Student: I have two chains to learn from. The target is an HTH luxR-type domain-containing protein from unclassified Frigoribacterium, perhaps only one domain of it.
Target: MLVIDADDHPDVVDAARRLREGHDAVVVLGRRLPAVLVRHIVRSGIDAVVSKRASIDELLAVVRRVASGEDHVDPRLAATVLRAEACPLTPRERDVLRLVDRSLSTRQCAAELHLAEGTVRNLISSAVRKVGAPDRGRAASDARDLGWI
The binder is a 63-residue minibinder.
Starting design: DFFIRLAAVRESAALMVPDGKIGRSAILYRGQLYEITFRQDGDRLTQVVREATEEEVRAHAAQ

The two are predicted to dock like this:
């Protein structure tokens, strides 16, 4: 069995491909995986993707399923993919909220995205409205919890 | 932590490694690759954990 810690490893699928030979199963662990990465993992023939929030008992149950030839996607990670598909935010609105979630100021977001500050302020206002949050900080945390960012 | 990942590969080895045989597992943890060698000897499963390179893990898989 090959076990890969996917957090801070941008090429987890490529690592799995390079190391797969001689292993009968591949399991990926992650705490915060983007929905795009989770979809890519699932399509890549990786046998399981498991949240780091799983208990040891949950992880061992997944190992037993995989050993019997079954696939597994952690429901918490699967739910993130499904919620991301229902996301009302535009790509730019998501980009801005990701930076707000990292505690960047409007000026810093504008610099990072190569946009005017007025444009960033409008994106934040639109994103806050679409999330239904009272302010930008809550909008960023709520969007993260929903898997929209 | 590392021990949770070690418990996972040990559970797989207990199920999949035939009696009298050796199984190999790998863990990629915090940018370091570890190779785990298991030996099934009746109801006893022994293990050796070592740091390994990607080349070493592939070379053992090709045997």
């Amino acid at each position: 069995m090959l076990v890969i810690d996917a957090d801070d490893h941008p090429d987890v699928v490529d690592a799995a491909r390079r190391l797969r030979e001689g292993h009968d199963a591949v399991v990926v662990l992650g705490r915060r995986l983007p929905a795009v990465l989770v979809r890519h993992i699932v399509r890549s023939g990786i046998d399981a993707v498991v949240s780091k929030r799983a208990s040891i008992d949950e992880l061992l149950a997944v190992v037993r399923r995989v050993a019997s030839g079954e696939d597994h996607v952690d429901p918490r990670l699967a739910a993130t993919v499904l919620r991301a598909e229902a996301c009302p935010l535009t790509p730019r609105e998501r980009d801005v909220l990701r930076l707000v979630d990292r505690s960047l100021s409007t000026r810093q977001c504008a610099a990072e995205l190569h946009l005017a500050e007025g444009t960033v302020r409008n994106l934040i206002s639109s994103a806050v409205r679409k999330v239904g949050a009272p302010d930008r900080g809550r909008a960023a945390s709520d969007a993260r919890d929903l898997g929209w960012i | 932590d590392f021990f949770i990942r070690l418990a996972a590969v040990r559970e797989s080895a207990a199920l999949m490694v035939p009696d009298g045989k050796i199984g190999r597992s790998a863990i990629l943890y915090r940018g370091q690759l570890y190779e785990i060698t298991f030996r099934q000897d009746g109801d006893r499963l022994t293990q050796v954990v070592r740091e390994a390179t990607e080349e070493e893990v592939r070379a053992h898989a090709a045997q």
How does the starting design sit on the target?

Tutor: Nobody has measured binding here; both the structures and the effects we discuss come from a model's predictions. In the modelled complex, the binder's first strand pairs with the target strand running from M1 to D5. Backbone hydrogen bonds from binder A26 and L28 hold the strands together, and the side chain of S25 bonds to the backbone of target M1. Binder helix 1 lies over the target's V3 and L29 and its helix from L59 to A67. There V9 touches M1 and V3, A8 touches L59, and E11 pairs with R64. Helix 2 covers another patch, where E54 forms a salt bridge with target R18 and rests on L19.

Student: Begin with helix 2. In which direction does R58→E push binding?

Tutor: Downward, and by a large margin in the prediction, so the working design stays as it is. R58 only grazes target R18, another positive residue. A glutamate there looks sensible on charge alone, yet the model finds no reliable placement for this variant. The contacts don't explain why.

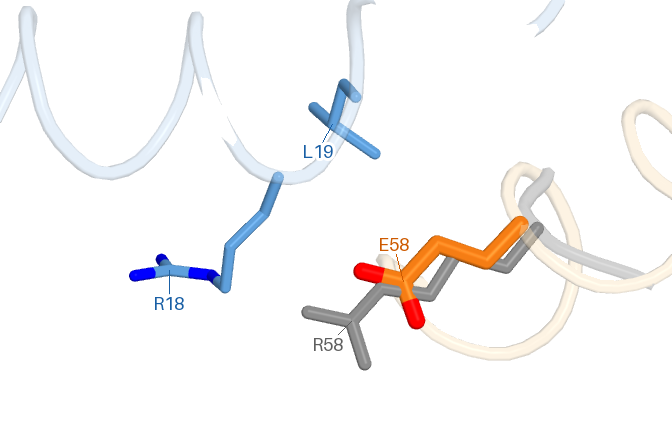
R58→E in close-up, with the old side chain gray, the new one orange, and target residues R18 and L19 blue. In every panel, a dashed line is a polar contact in that particular model; some don't hold up in repeat predictions, and the text doesn't count them.

Student: Now strand 1. Answer with up, down, or flat: how does A26→T affect binding?

Tutor: Up, plainly, according to the prediction, and T26 joins the working design. The backbone hydrogen bonds to target M1 and V3 remain. The alanine side chain offers little beyond them, whereas threonine reaches L2 and H23 and adds a hydrogen bond to H23. The likely benefit is a small side chain that brings both a polar group and some extra contact.

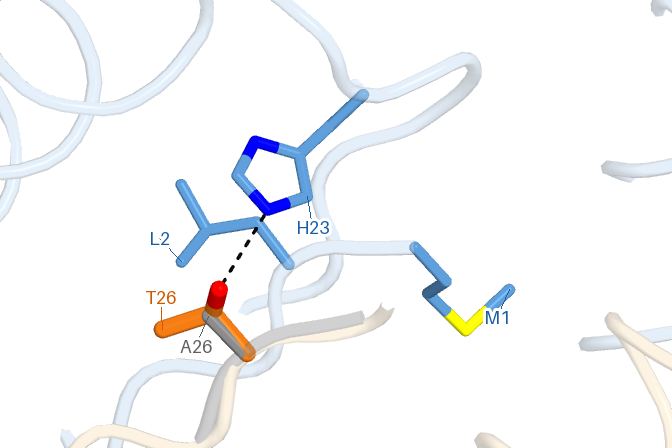
A26→T beside target residues M1, L2 and H23.

Student: What if that position becomes greasy instead? Is the T26→L variant's binding stronger or weaker?

Tutor: Much weaker, by prediction, so T26 stays. Threonine's side chain bonds to target H23; leucine's cannot, and it is bulkier too. That combination probably suits the spot poorly, but the variant has no dependable modelled pose, so its new contacts can't be read.

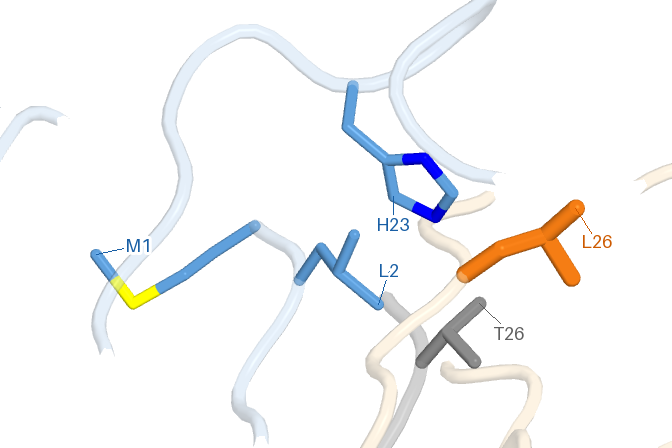
T26→L laid onto the earlier design's pose, near target residues M1, L2 and H23.

Student: On to strand 2. Which way does L33→N move binding?

Tutor: Sharply downward, the model predicts, and L33 is kept. It sits at the edge of the interface, lightly touching target L19. Asparagine puts a polar group beside that nonpolar leucine, which may be part of the trouble. Again, the variant's pose is too uncertain to show what replaces the old contact.

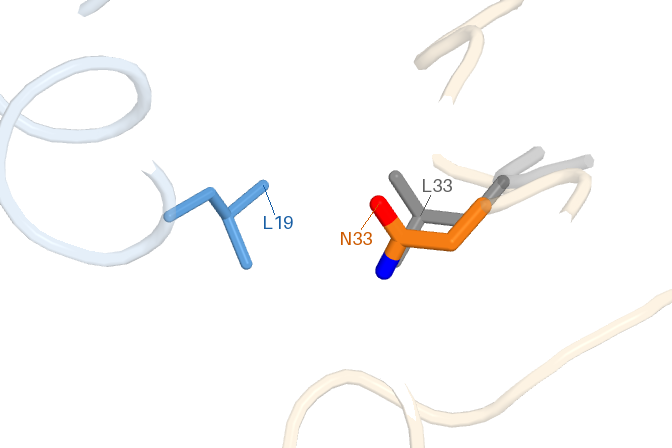
L33→N near target residue L19.

Student: Helix 1 has a small residue at position 7. Up, down, or flat for A7→F?

Tutor: Down, with a large predicted loss; the working design keeps A7. The alanine lies close to target I56 and L60 with only slight contact. Phenylalanine presses more firmly on I56, but its neighbors pay: V9 loses M1, and E11 loses V63 and R64. The extra bulk probably disturbs how the helix sits.

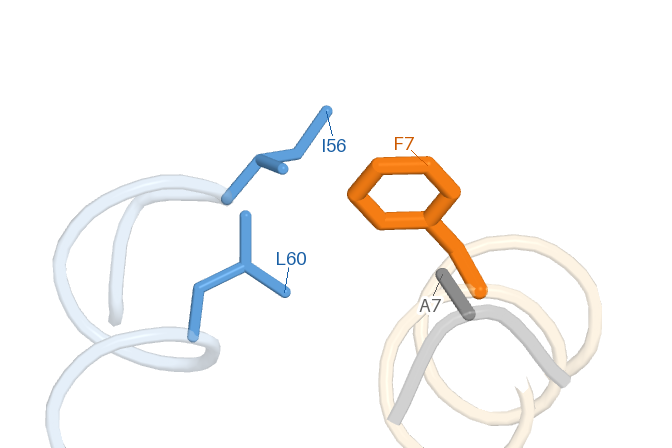
A7→F near target residues I56 and L60.

Student: A52 is in a loop. Does A52→V make binding stronger or weaker?

Tutor: Far weaker in the prediction, so A52 remains. Neither residue has a steady contact with the target. Elsewhere the changes are mixed: I4 gains I56 and L33 gains L19, while R5 loses V3 and V9 loses M1. These shifts don't clearly account for so large a drop.

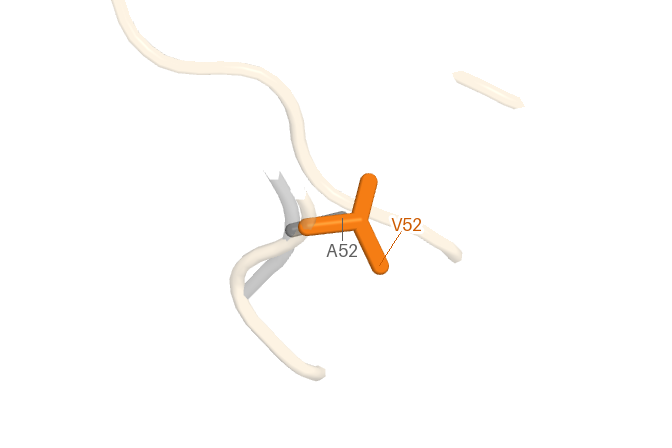
A52→V, with no target residue close enough to be drawn.

Student: Back on helix 2, in which direction does E54→M push binding?

Tutor: Downward, a plain predicted loss though not among the largest, and E54 stays. Glutamate does two jobs here, forming a salt bridge with target R18 and resting on L19. Methionine keeps the second and gives up the first. Losing the charge pairing is the likely cost.

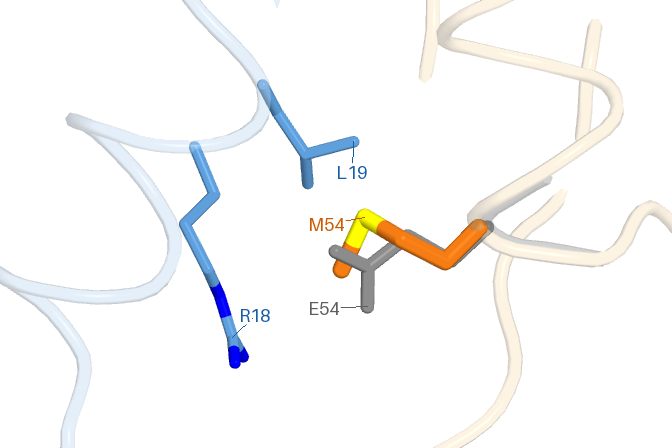
E54→M near target residues R18 and L19.

Student: And trimming helix 1? Up, down, or flat for V9→A?

Tutor: Down, by a large predicted margin; V9 is retained. Valine touches target M1 and V3, while the smaller alanine has no steady contact with the target. The hydrogen bond from S25's side chain to the M1 backbone also disappears. New contacts elsewhere, including a salt bridge from R30 to target D8, evidently don't make up for it. The simplest inference is that alanine is too short to fill this nonpolar spot.

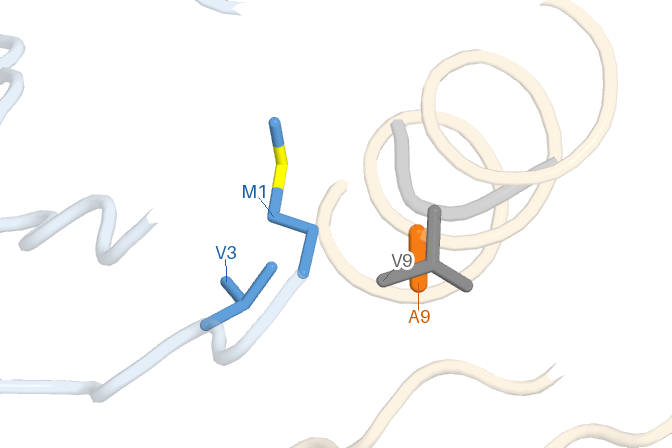
V9→A near target residues M1 and V3.

Student: T37 is in strand 2, away from the target. Is binding stronger or weaker with T37→I?

Tutor: Much weaker, as predicted, so T37 stays. Neither side chain reaches the target. The one listed change is distant: V9 loses its contact with M1, as it also does in the A7→F and A52→V variants. That is a recurring sign, not a proven cause, and the contacts don't tell us how position 37 brings it about.

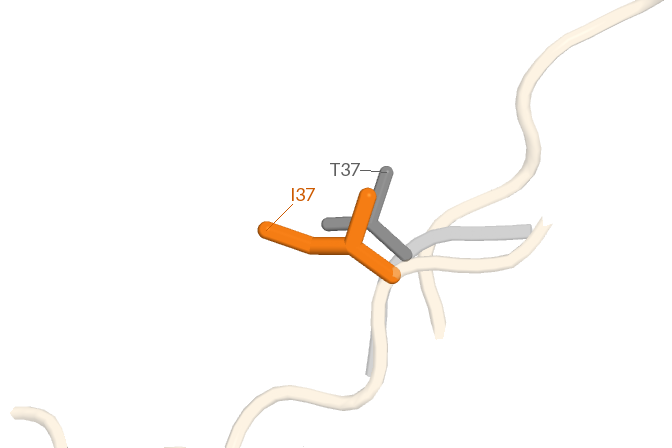
T37→I, with no target residue close enough to be drawn.

Student: Which way does binding go with S12→Y, in the middle of helix 1?

Tutor: Upward, a plain predicted gain, and Y12 enters the working design beside T26. Serine touches only target M1. Tyrosine keeps that contact, reaches D24, A25, V63 and A67, and hydrogen-bonds to D24. A large aromatic ring with a polar group probably suits this mixed surface, nonpolar in most places with an acidic residue at its edge.

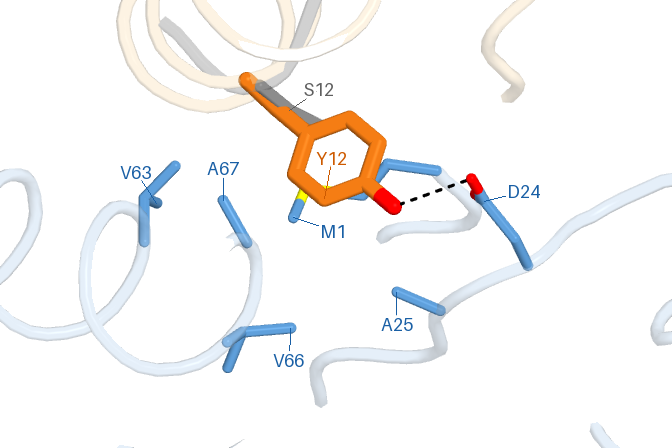
S12→Y among target residues M1, D24, A25, V63, V66 and A67.

Student: Back to strand 1, then. Up, down, or flat for I27→F?

Tutor: Down, a plain loss in the prediction, so I27 is kept. Isoleucine barely reaches target V3, and phenylalanine makes fuller contact with it. But R5 and V9 both lose V3, and L28 loses one backbone hydrogen bond, to D5. The larger ring may be crowding its neighbors.

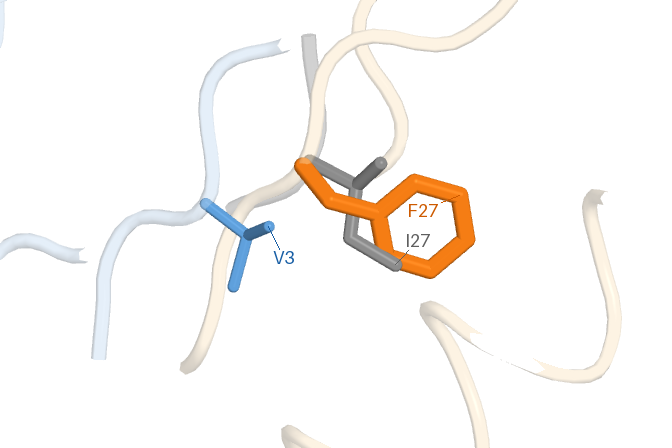
I27→F near target residue V3.

Student: Could another aromatic serve at position 12? Is Y12→W stronger or weaker?

Tutor: Neither; the two are predicted to be about equal, and Y12 stays. Tryptophan keeps M1 and the hydrogen bond to D24 but loses steady contact with A25, V63 and A67. What the two share, an aromatic ring and a polar group that bonds to D24, may matter more than the full list of neighbors.

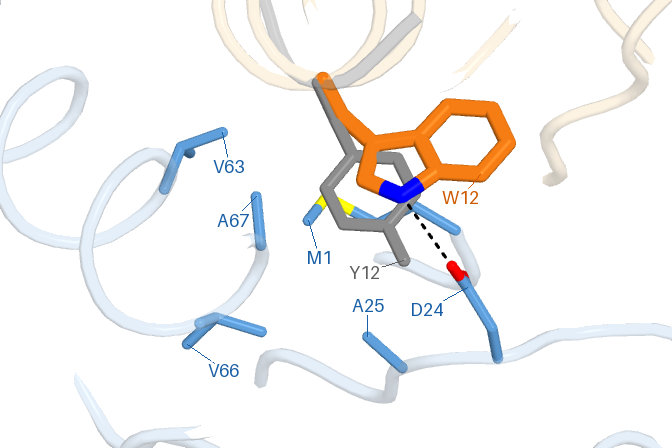
Y12→W among target residues M1, D24, A25, V63, V66 and A67.

Student: In which direction does L28→Y push binding?

Tutor: Nowhere much; the prediction is roughly level, and L28 remains. Both residues touch target I4 and H9, and the strand's backbone hydrogen bonds to V3 and D5 are unchanged. With the same contacts preserved, a flat result is unsurprising.

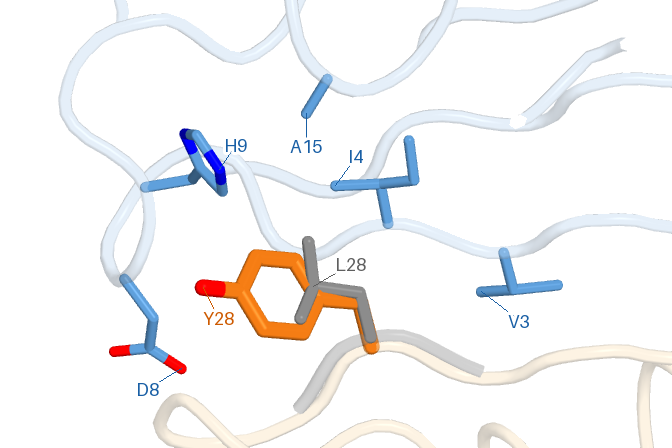
L28→Y near target residues V3, I4, D8, H9 and A15.

Student: R5 carries a charge on helix 1. Up, down, or flat if it is reversed, R5→E?

Tutor: Flat, by prediction, and R5 stays for now. Arginine pairs with target D5 but sits near K52, a like charge. Glutamate pairs with K52 and sits near D5, so the mismatch moves from one neighbor to the other. Both touch V3 and L29. One favorable pairing appears to be traded for another.

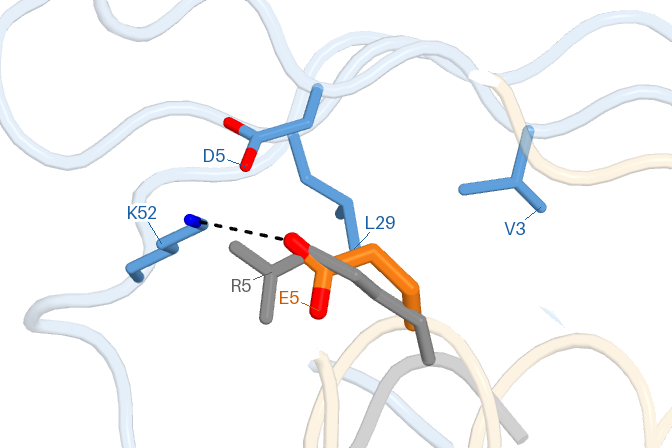
R5→E near target residues V3, D5, L29 and K52.

Student: And with no charge at all, does R5→L bind more strongly or more weakly?

Tutor: More strongly, a plain predicted gain, and L5 joins T26 and Y12 in the working design. Leucine gives up the salt bridge to D5 but keeps V3 and L29, both nonpolar. It also removes the clash of like charges that either charged residue faces here, which is a reasonable explanation. Elsewhere, R58's side chain gains a hydrogen bond to the backbone of target R18, so position 5 may not account for everything.

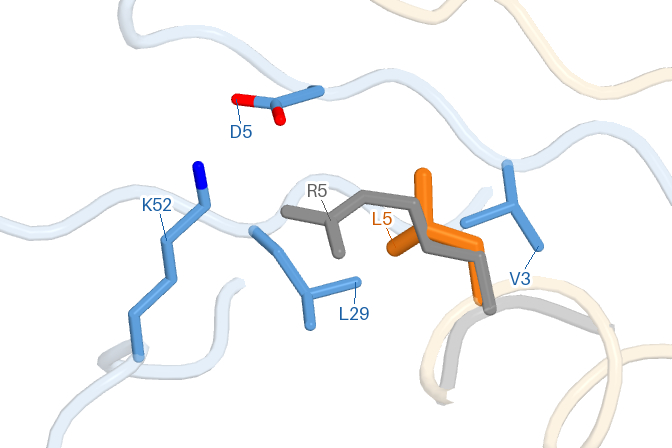
R5→L near target residues V3, D5, L29 and K52.

Student: Which way does L5→Y take it?

Tutor: Neither way to speak of; it is predicted about level, and L5 is kept. Tyrosine still covers V3 and L29, and adds a hydrogen bond to D5. Meanwhile R58 loses its bond to the R18 backbone. An uncharged side chain that covers the nonpolar pair seems to be enough, whether or not it also bonds to D5.

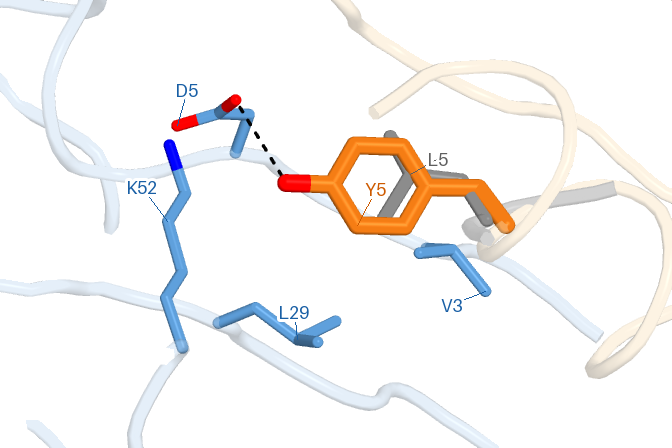
L5→Y near target residues V3, D5, L29 and K52.

Student: Position 27 again, this time smaller and polar. Up, down, or flat for I27→S?

Tutor: Down, with a large predicted loss, and I27 stays. Serine, like isoleucine, barely meets target V3, and the only listed loss is A61's contact with E21. So the contacts say little. Since phenylalanine also falls short here, the position may favor a nonpolar side chain of middling size.

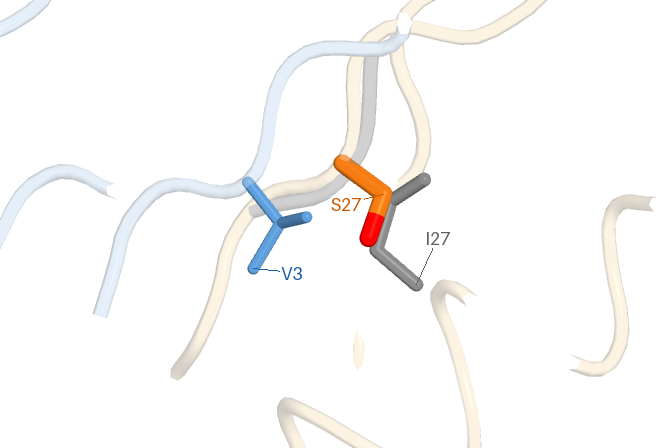
I27→S near target residue V3.

Student: So where does the working design end up?

Tutor: With three mutations, R5→L, S12→Y and A26→T, and a predicted improvement over the start that is large.
Final design: DFFILLAAVREYAALMVPDGKIGRSTILYRGQLYEITFRQDGDRLTQVVREATEEEVRAHAAQ

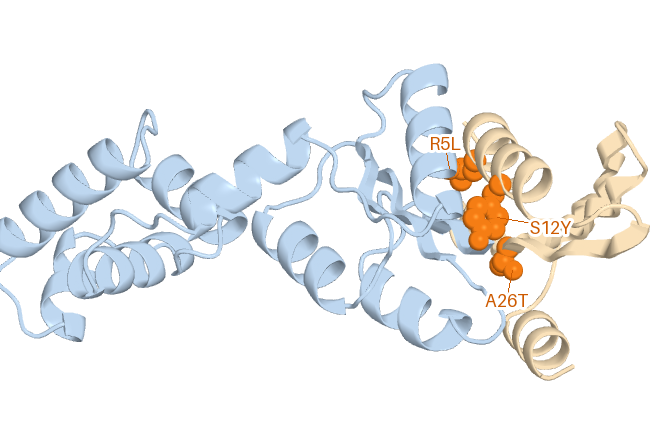
The whole final complex, with the target pale blue, the binder pale orange, and the side chains that differ from the start shown as orange spheres.

Student: What does this target want from a binder, then?

Tutor: The predictions favor a strand paired along target M1 to D5, with a nonpolar helix beside it. On the strand, position 26 does best with threonine, small and able to bond to H23; leucine fares badly. Position 28 accepts leucine or tyrosine, and position 27 is best left as isoleucine.

On helix 1, position 9 needs valine's bulk against M1 and V3, while position 7 should stay small. Position 12 favors an aromatic that can hydrogen-bond to D24, either tyrosine or tryptophan. Position 5, between D5 and K52, favors an uncharged side chain that covers V3 and L29, with leucine and tyrosine about equal.

Toward R18 and L19, keep the glutamate at 54 for its charge and the leucine at 33 for its nonpolar contact. Keep R58 too, though the reason is unclear. Avoid bulk where the fit is already close, and polar groups against nonpolar patches. Be careful even away from the interface: A52→V and T37→I touch nothing on the target, yet both are predicted to cost a great deal.